User: The target is a DUF4258 domain-containing protein, and the site mixes hydrophobic side chains with charged and polar ones across strands, helices and loops. A binder has to cover such a surface while compensating the polar groups it takes away from water. How does a nanobody manage that?

Target sequence: MDPVILASARKHGIEDTDMLHAYRNPIRVFQADDLVMLIGADETGRLLEVGVVAGDGVEFIVHAMAARPRFLERP

Starting nanobody: DVQLVESGGGLVQPGGSLRLSCAASGFTSSLGAMGWFRQAPGKEREFIGAIIRKIGLTYYAVSEKGRFTISRDNSKNTLYLQMNSLRPEDTAVYYCAAIYAPKFNLNSLESYPYWGQGTLVTVSS

A model of the two together, with the target as the first chain:
Amino acid sequence: MDPVILASARKHGIEDTDMLHAYRNPIRVFQADDLVMLIGADETGRLLEVGVVAGDGVEFIVHAMAARPRFLERP
Amino acid sequence: DVQLVESGGGLVQPGGSLRLSCAASGFTSSLGAMGWFRQAPGKEREFIGAIIRKIGLTYYAVSEKGRFTISRDNSKNTLYLQMNSLRPEDTAVYYCAAIYAPKFNLNSLESYPYWGQGTLVTVSS
Repeated sequence: MDPVILASARKHGIEDTDMLHAYRNPIRVFQADDLVMLIGADETGRLLEVGVVAGDGVEFIVHAMAARPRFLERP
Repeated sequence: DVQLVESGGGLVQPGGSLRLSCAASGFTSSLGAMGWFRQAPGKEREFIGAIIRKIGLTYYAVSEKGRFTISRDNSKNTLYLQMNSLRPEDTAVYYCAAIYAPKFNLNSLESYPYWGQGTLVTVSS
């Protein structure tokens, strides 16, 4: 089932199709409390960070932007 | 705490398939994530893929080329790794890992405090 994209996720101008591509094809995942941050490529190969929360059996994309460096560094 | 036991390893021919199981027992209801790792002879333990319970998402290391699939049996707290099109390079000890409170970077072995003892997979002609 596709996630619901919230207005907060659109404020950095990422197209819905690019958010969904990254959501379906993550290469790194970070989790803190209820937020899951997915790192994945958009349809053009740019790495995005996509923030996801779950509620009542539905996933919400609440954040999306070009991935910040801290999510791209190796430990 | 949780205990993890891997099974299903063995000898398989190149091109073959194998399904590994990881049985979780103990306090399993609050697990936040479970993952599969492997360690080939002489190499570092490497991430294969994981499942994130909160969003029901499975995801995989890029290197797997779509040959591996993670699934689970929620009623029995068993995590599966289906491996297809096996190659000699897949020879390794395969480990299951788990964490209750997720930390940053679920690809990293340092994020997982609980581990099984491993199951050996040998891919040989």

Reply: We can compare each design with the parent sequence, meaning the best one so far. All structures and binding effects here are computed rather than measured. Numbering is sequential along each chain, with no antibody scheme, and residues belong to the binder unless marked as the target's.

User: Does F104V/N105I, in CDR3, gain or lose affinity relative to the start?

Reply: Neither, by prediction, so the start remains the parent sequence. F104 only grazes target Q31, whereas V104 forms a backbone hydrogen bond with target V29. N105 brushes target P75, while I105 rests against target R28 and P75. Elsewhere, I55 loses contact with target V52, which may offset these additions.

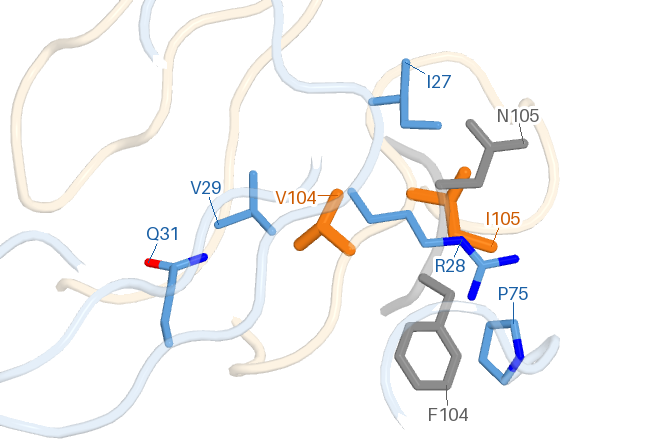
F104V/N105I near target R28, V29 and P75, with old side chains gray, new ones orange and target residues blue. These views use one predicted model apiece and draw its polar contacts as dashes; the text follows the consensus of the predictions, so the two can differ.

User: Does G32Y, in CDR1, favor binding or disfavor it?

Reply: It is predicted to disfavor it. G32 lightly touches target Q31, and with tyrosine there the complex cannot be placed reliably. Added bulk or lost backbone freedom could be responsible, but the contacts do not settle it.

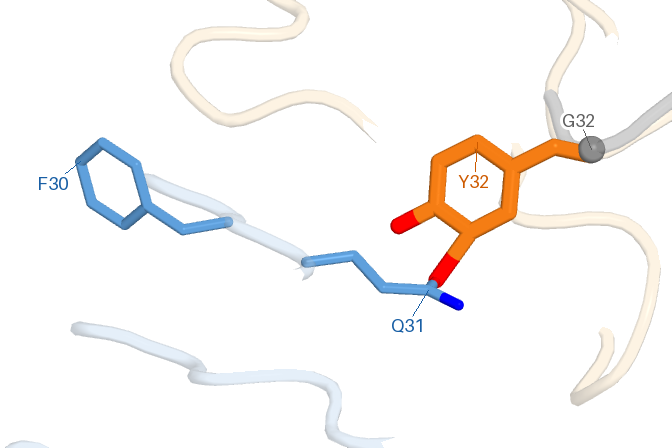
G32Y beside target F30 and Q31.

User: Does K54Y/I55Y/F104E bind more tightly than the parent sequence?

Reply: No, predicted binding is weaker. In CDR2, K54 skims target Q31, D33 and A54, and I55 sits against target V36 and V52. Tyrosine might crowd those valines, and glutamate puts a charge in place of the F104 ring, but there is no dependable structure to check either idea.

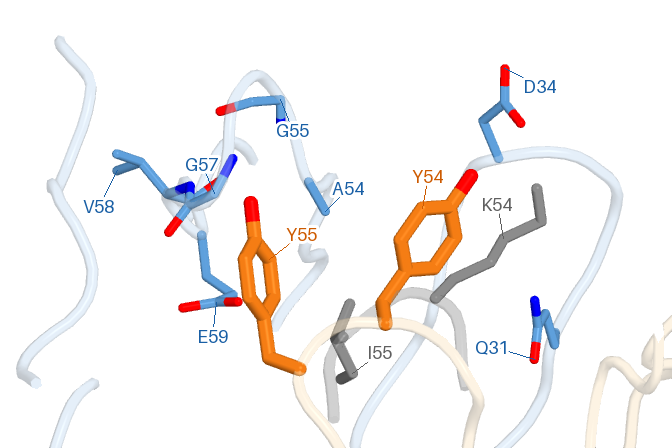
K54Y/I55Y laid onto the parent's pose, near target Q31, D34 and A54.

User: Would I52N/P102E/N107Q tighten or loosen the grip on the target?

Reply: Loosen it, according to the prediction, with no clear binding arrangement. I52 in CDR2 lies against target V29, while P102 and N107 in CDR3 only brush target Q31 and I27, respectively. Making a hydrophobic contact polar is a plausible cost, though the substitutions are not separated.

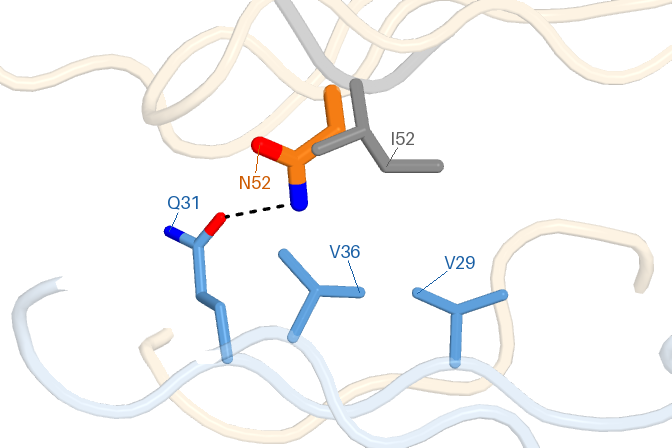
I52N with target V29, Q31 and V36.

User: Would I55D/L57I/K103L be a gain or a loss for binding?

Reply: A predicted loss, and the variant's placement is uncertain. In the parent sequence, L57 grazes target Y23, P26 and L38, and K103 has no lasting partner. I55D may be the liability, since a carboxylate against target V36 and V52 would shed water without compensation.

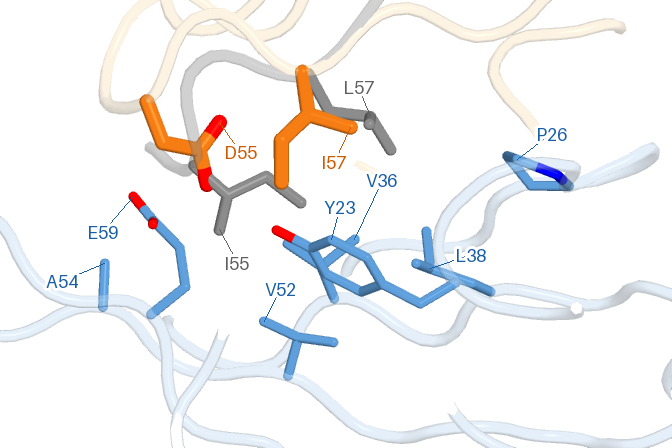
I55D/L57I laid onto the parent's pose, near target Y23, V36 and V52.

User: Does K103Y alone gain or lose affinity?

Reply: Predicted affinity stays about the same, so it is not kept. Unlike the lysine, this CDR3 tyrosine settles against target F30 and P75. New contacts do not automatically make a better design.

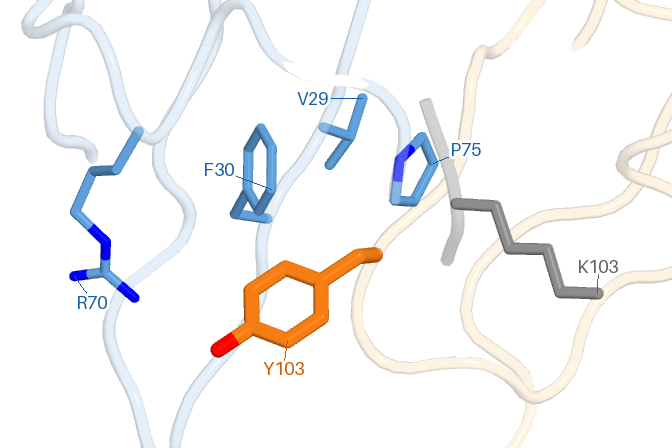
K103Y with target V29, F30, R70 and P75.

User: Does Y59N/K103N/L106D favor binding or disfavor it?

Reply: The prediction disfavors it and offers no trustworthy structure. K103 has no steady contact to lose, but Y59 in CDR2 covers target P26, and L106 in CDR3 meets target V29. Small polar or charged groups probably suit these nonpolar partners poorly.

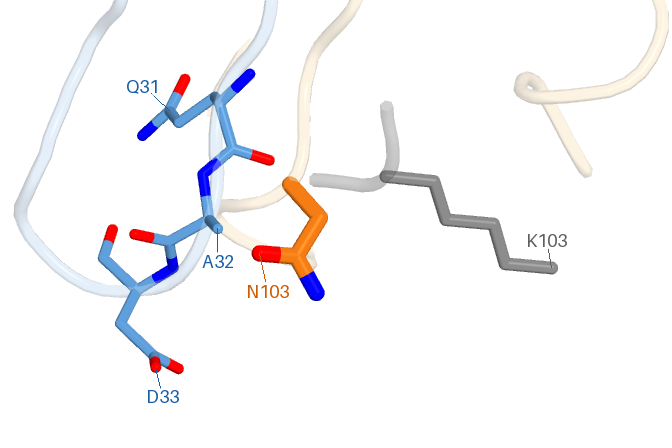
K103N laid onto the parent's pose, near target Q31, A32 and D33.

User: Does G32Y/R53L/K103Y bind more tightly?

Reply: Yes, it is predicted to bind far more tightly, and it becomes the parent sequence. Y32 presses against target Q31, which glycine hardly reaches, and K54 now leans on that glutamine too. Y103 lies against target R28 and F30 and hydrogen-bonds to the arginine. Position 53, in CDR2, has no steady contact before or after.

Since G32Y alone does worse and K103Y alone is neutral, the gain seems to require R53L or some combination. Removing positive charges near an arginine-bearing site may contribute.

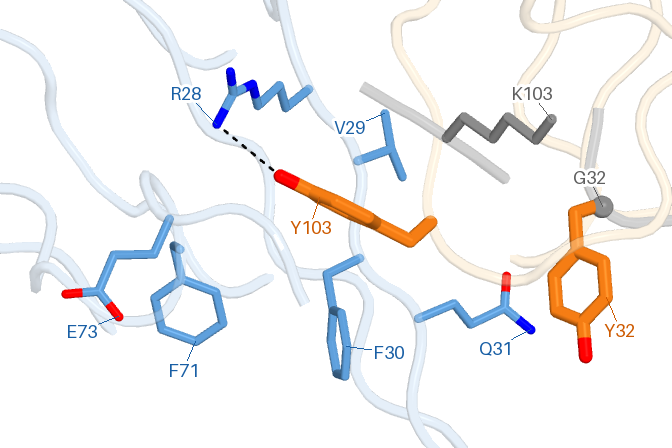
G32Y/K103Y with target R28, F30 and Q31.

User: Would F104Y tighten or loosen the grip of this new parent sequence?

Reply: Loosen it greatly, in the model. F104 now rests on target V29 and shares a backbone hydrogen bond with it, whereas the variant has no reliable placement. Only a hydroxyl is added, which suggests that it finds too little room or no polar partner.

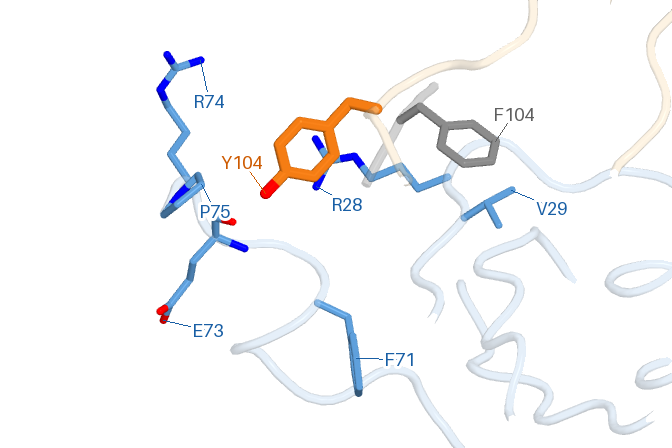
F104Y laid onto the parent's pose, near target R28, V29 and P75.

User: Would Y32H/L57V/Y59Q be a gain or a loss?

Reply: A computed loss. H32 preserves the contact with target Q31, and V57 keeps target Y23 while adding P26. However, Q59 hardly reaches target P26, which Y59 covers, and L106 loses its backbone hydrogen bond to target I27. Aromatic rings pack well on proline, so losing this one may matter.

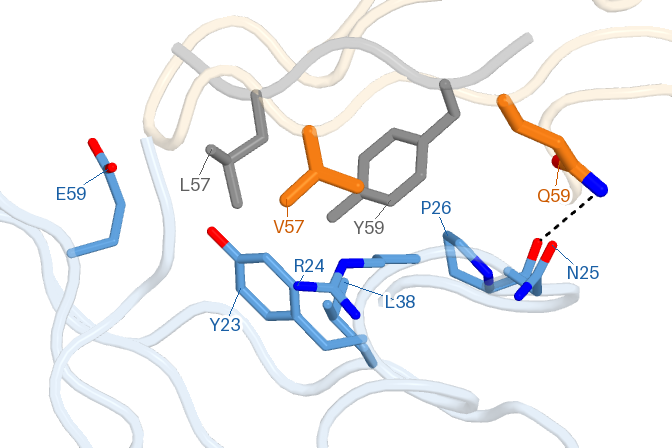
L57V/Y59Q with target Y23, P26 and L38.

User: Does Y59F/N105L/L106F favor binding or disfavor it?

Reply: It strongly disfavors predicted binding, leaving the geometry unresolved. In the parent sequence, Y59 meets target P26, N105 brushes target I27 and R28, and L106 pairs its backbone with target I27. A bulkier residue at 106 might disturb that pairing, although the polar groups removed at 59 and 105 could also count.

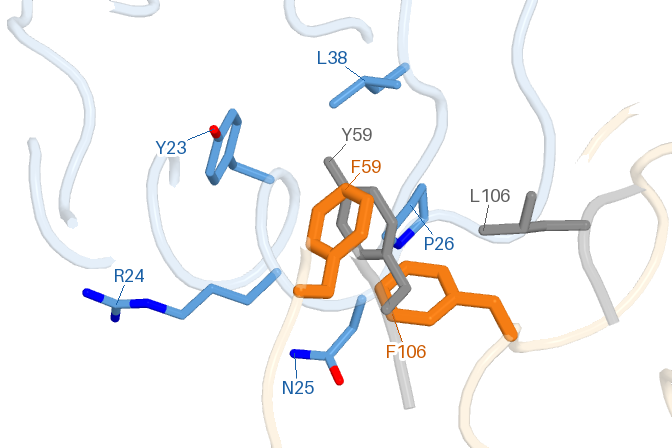
Y59F/L106F with target Y23, R24, P26 and L38.

User: Does K54D/Y59R bind more tightly than the parent sequence?

Reply: No, binding is expected to be far weaker, and no convincing complex emerges. K54 lies along target Q31, D34 and V36 and forms a salt bridge with that aspartate, so D54 would probably turn attraction into repulsion. Y59R also trades the ring on target P26 for a flexible, charged chain.

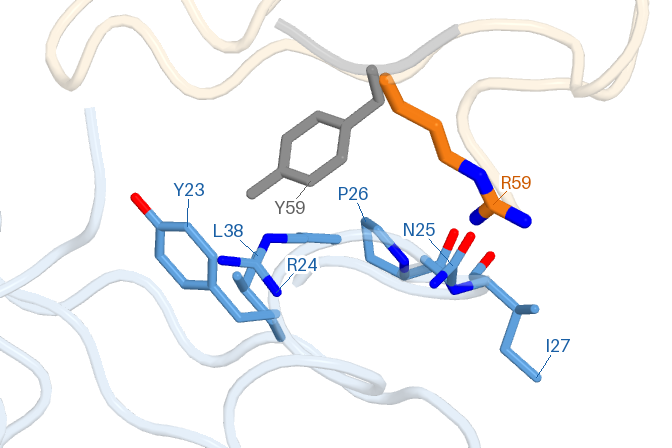
Y59R laid onto the parent's pose, near target Y23, R24 and P26.

User: Would Y100D/P113D, both in CDR3, tighten or loosen the grip?

Reply: Tighten it, by prediction, and this design becomes the parent sequence. Neither position contacts the target steadily before or after, and Y103 even loses its hydrogen bond to target R28, so the contacts do not explain the gain. Altered loop shape or longer-range attraction to the target's arginines is possible.

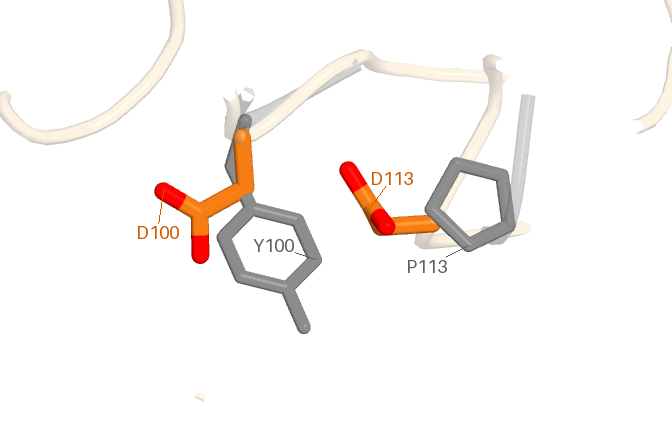
Y100D/P113D, with no target residue close enough to be drawn.

User: Would K54S/L57F/F104M be a gain or a loss?

Reply: A large predicted loss, without a dependable structure. Serine cannot reproduce the K54 salt bridge to target D34, phenylalanine adds bulk where L57 meets target Y23, and methionine replaces the ring on target V29. Any of these could contribute.

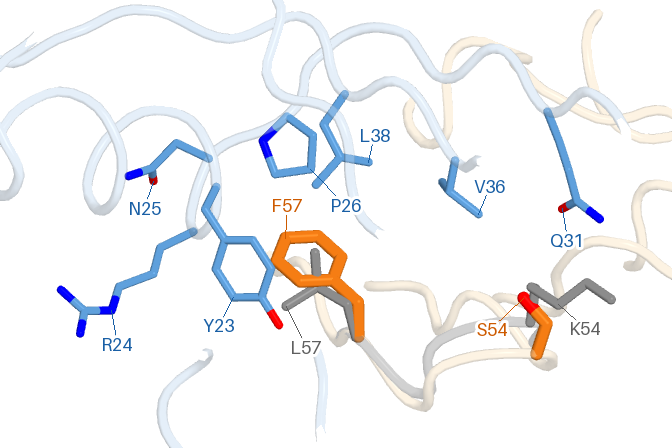
K54S/L57F laid onto the parent's pose, near target Y23, Q31 and V36.

User: Does I52Y/Y59T gain or lose affinity?

Reply: It loses a great deal of predicted affinity, and its position on the target is uncertain. I52 fits against target V29, and Y59 now spans target R24, N25 and P26. Tyrosine may overfill the first spot while threonine leaves the second uncovered.

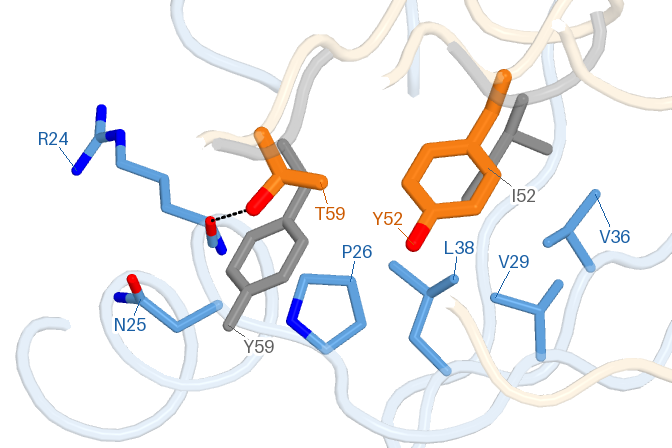
I52Y/Y59T with target R24, N25, P26 and V29.

User: Does K54T/L57K/Y103F favor binding or disfavor it?

Reply: It is computed to disfavor it strongly. T54 touches and hydrogen-bonds to target Q31, but gives up the salt bridge to target D34 and the contact with target V36. K57 keeps target Y23 and adds target E59. F103 stays against target F30 and P75 without the tyrosine's hydrogen bond to the backbone of target E73, and N105 loses a hydrogen bond to target R28. Several polar links go together, so none can be singled out.

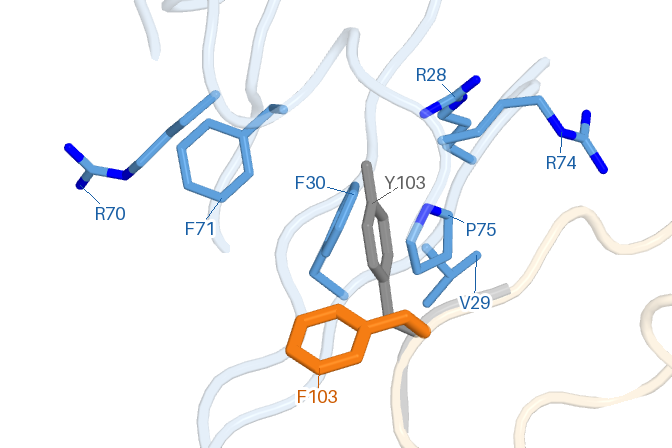
Y103F with target R28, F30, F71 and P75.

User: Would F104P tighten or loosen the grip?

Reply: Loosen it sharply, according to the model, which finds no reliable arrangement. F104 engages target V29 through both side chain and backbone. Proline lacks the aromatic ring and the backbone NH, and it constrains the chain, so it probably disrupts both interactions.

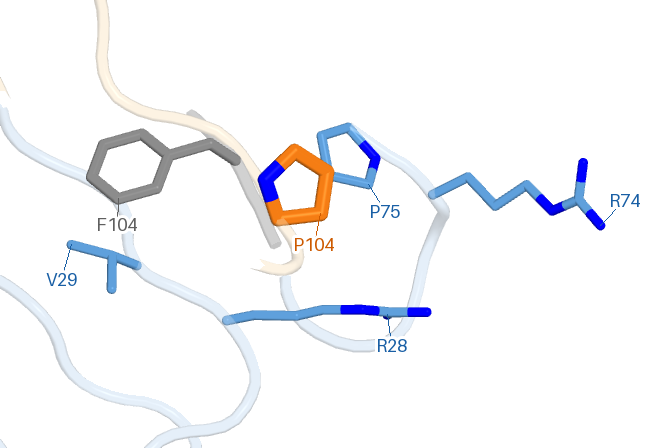
F104P laid onto the parent's pose, near target R28, V29 and P75.

User: Would F104I be a gain or a loss?

Reply: A large predicted loss, again with uncertain placement. Isoleucine is hydrophobic and could still pair its backbone with target V29, so the shape of phenylalanine appears to matter. That may depend on context, because F104V/N105I is neutral in the starting sequence, where F104 is hardly engaged.

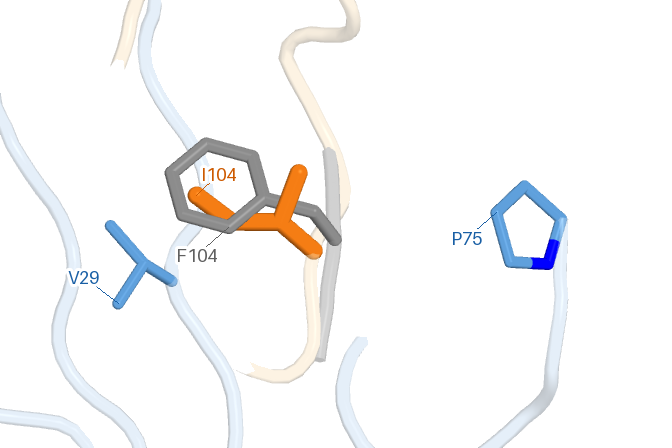
F104I with target V29 and P75.

User: Does Y103F alone bind more tightly than the parent sequence?

Reply: Yes, far more tightly by prediction, and it is kept. Y103 contacts target F30 and P75 and hydrogen-bonds to the backbone of target E73. F103 gives up that bond but nestles among target R28, F30, F71 and P75. Without the hydroxyl, the ring probably sits better in this largely nonpolar cluster. This also suggests that the loss with K54T/L57K/Y103F comes from one or both CDR2 substitutions.

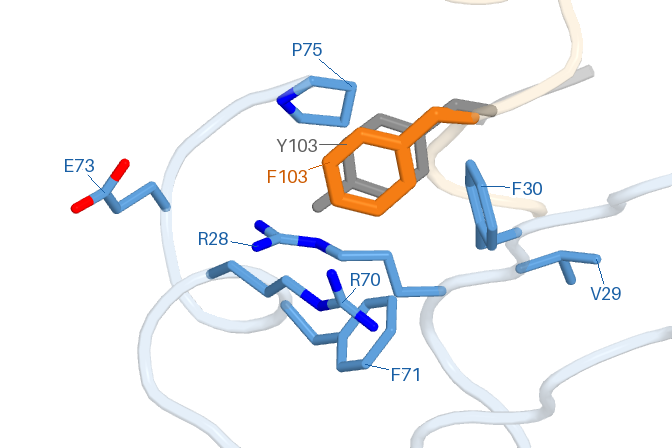
Y103F with target R28, F30, F71, E73 and P75.

User: Which design is best overall?

Reply: The one carrying G32Y/R53L/Y100D/K103F/P113D relative to the start. Its predicted binding is far stronger, and its interface is modelled with confidence.

Its sequence is: DVQLVESGGGLVQPGGSLRLSCAASGFTSSLYAMGWFRQAPGKEREFIGAIILKIGLTYYAVSEKGRFTISRDNSKNTLYLQMNSLRPEDTAVYYCAAIDAPFFNLNSLESYDYWGQGTLVTVSS

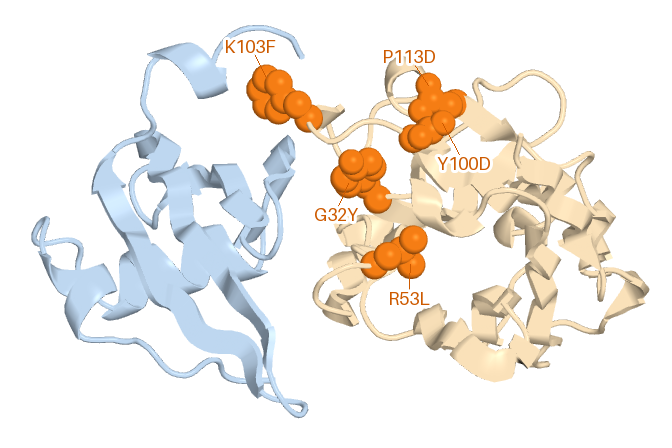
The whole final complex, with the target pale blue, the binder pale orange and side chains that differ from the start as orange spheres.

User: What does this target want from a binder?

Reply: The predictions favor a CDR3 that runs along the target's strand, with P102, F104 and L106 forming backbone hydrogen bonds to target Q31, V29 and I27. They prefer phenylalanine at 103, in the cluster around target F30 and F71, and at 104, over target V29. N105 adds a hydrogen bond to target R28.

In CDR2, they favor aliphatic side chains at I52, I55 and L57, against target V29, the target's V36 and V52, and target Y23, respectively. They also favor lysine at 54 for target D34 and tyrosine at 59, which covers target P26 and hydrogen-bonds to the backbone of target Y23. Y32 on target Q31, L53, and the aspartates at 100 and 113 are supported only in combinations, as are the CDR2 preferences.

The predictions argue most directly against tyrosine, isoleucine or proline at 104 and a hydroxyl on the ring at 103. More tentatively, they discourage removing the positive charge at 54, replacing Y59, and putting polar or bulky aromatic residues at 52, 55 or 106.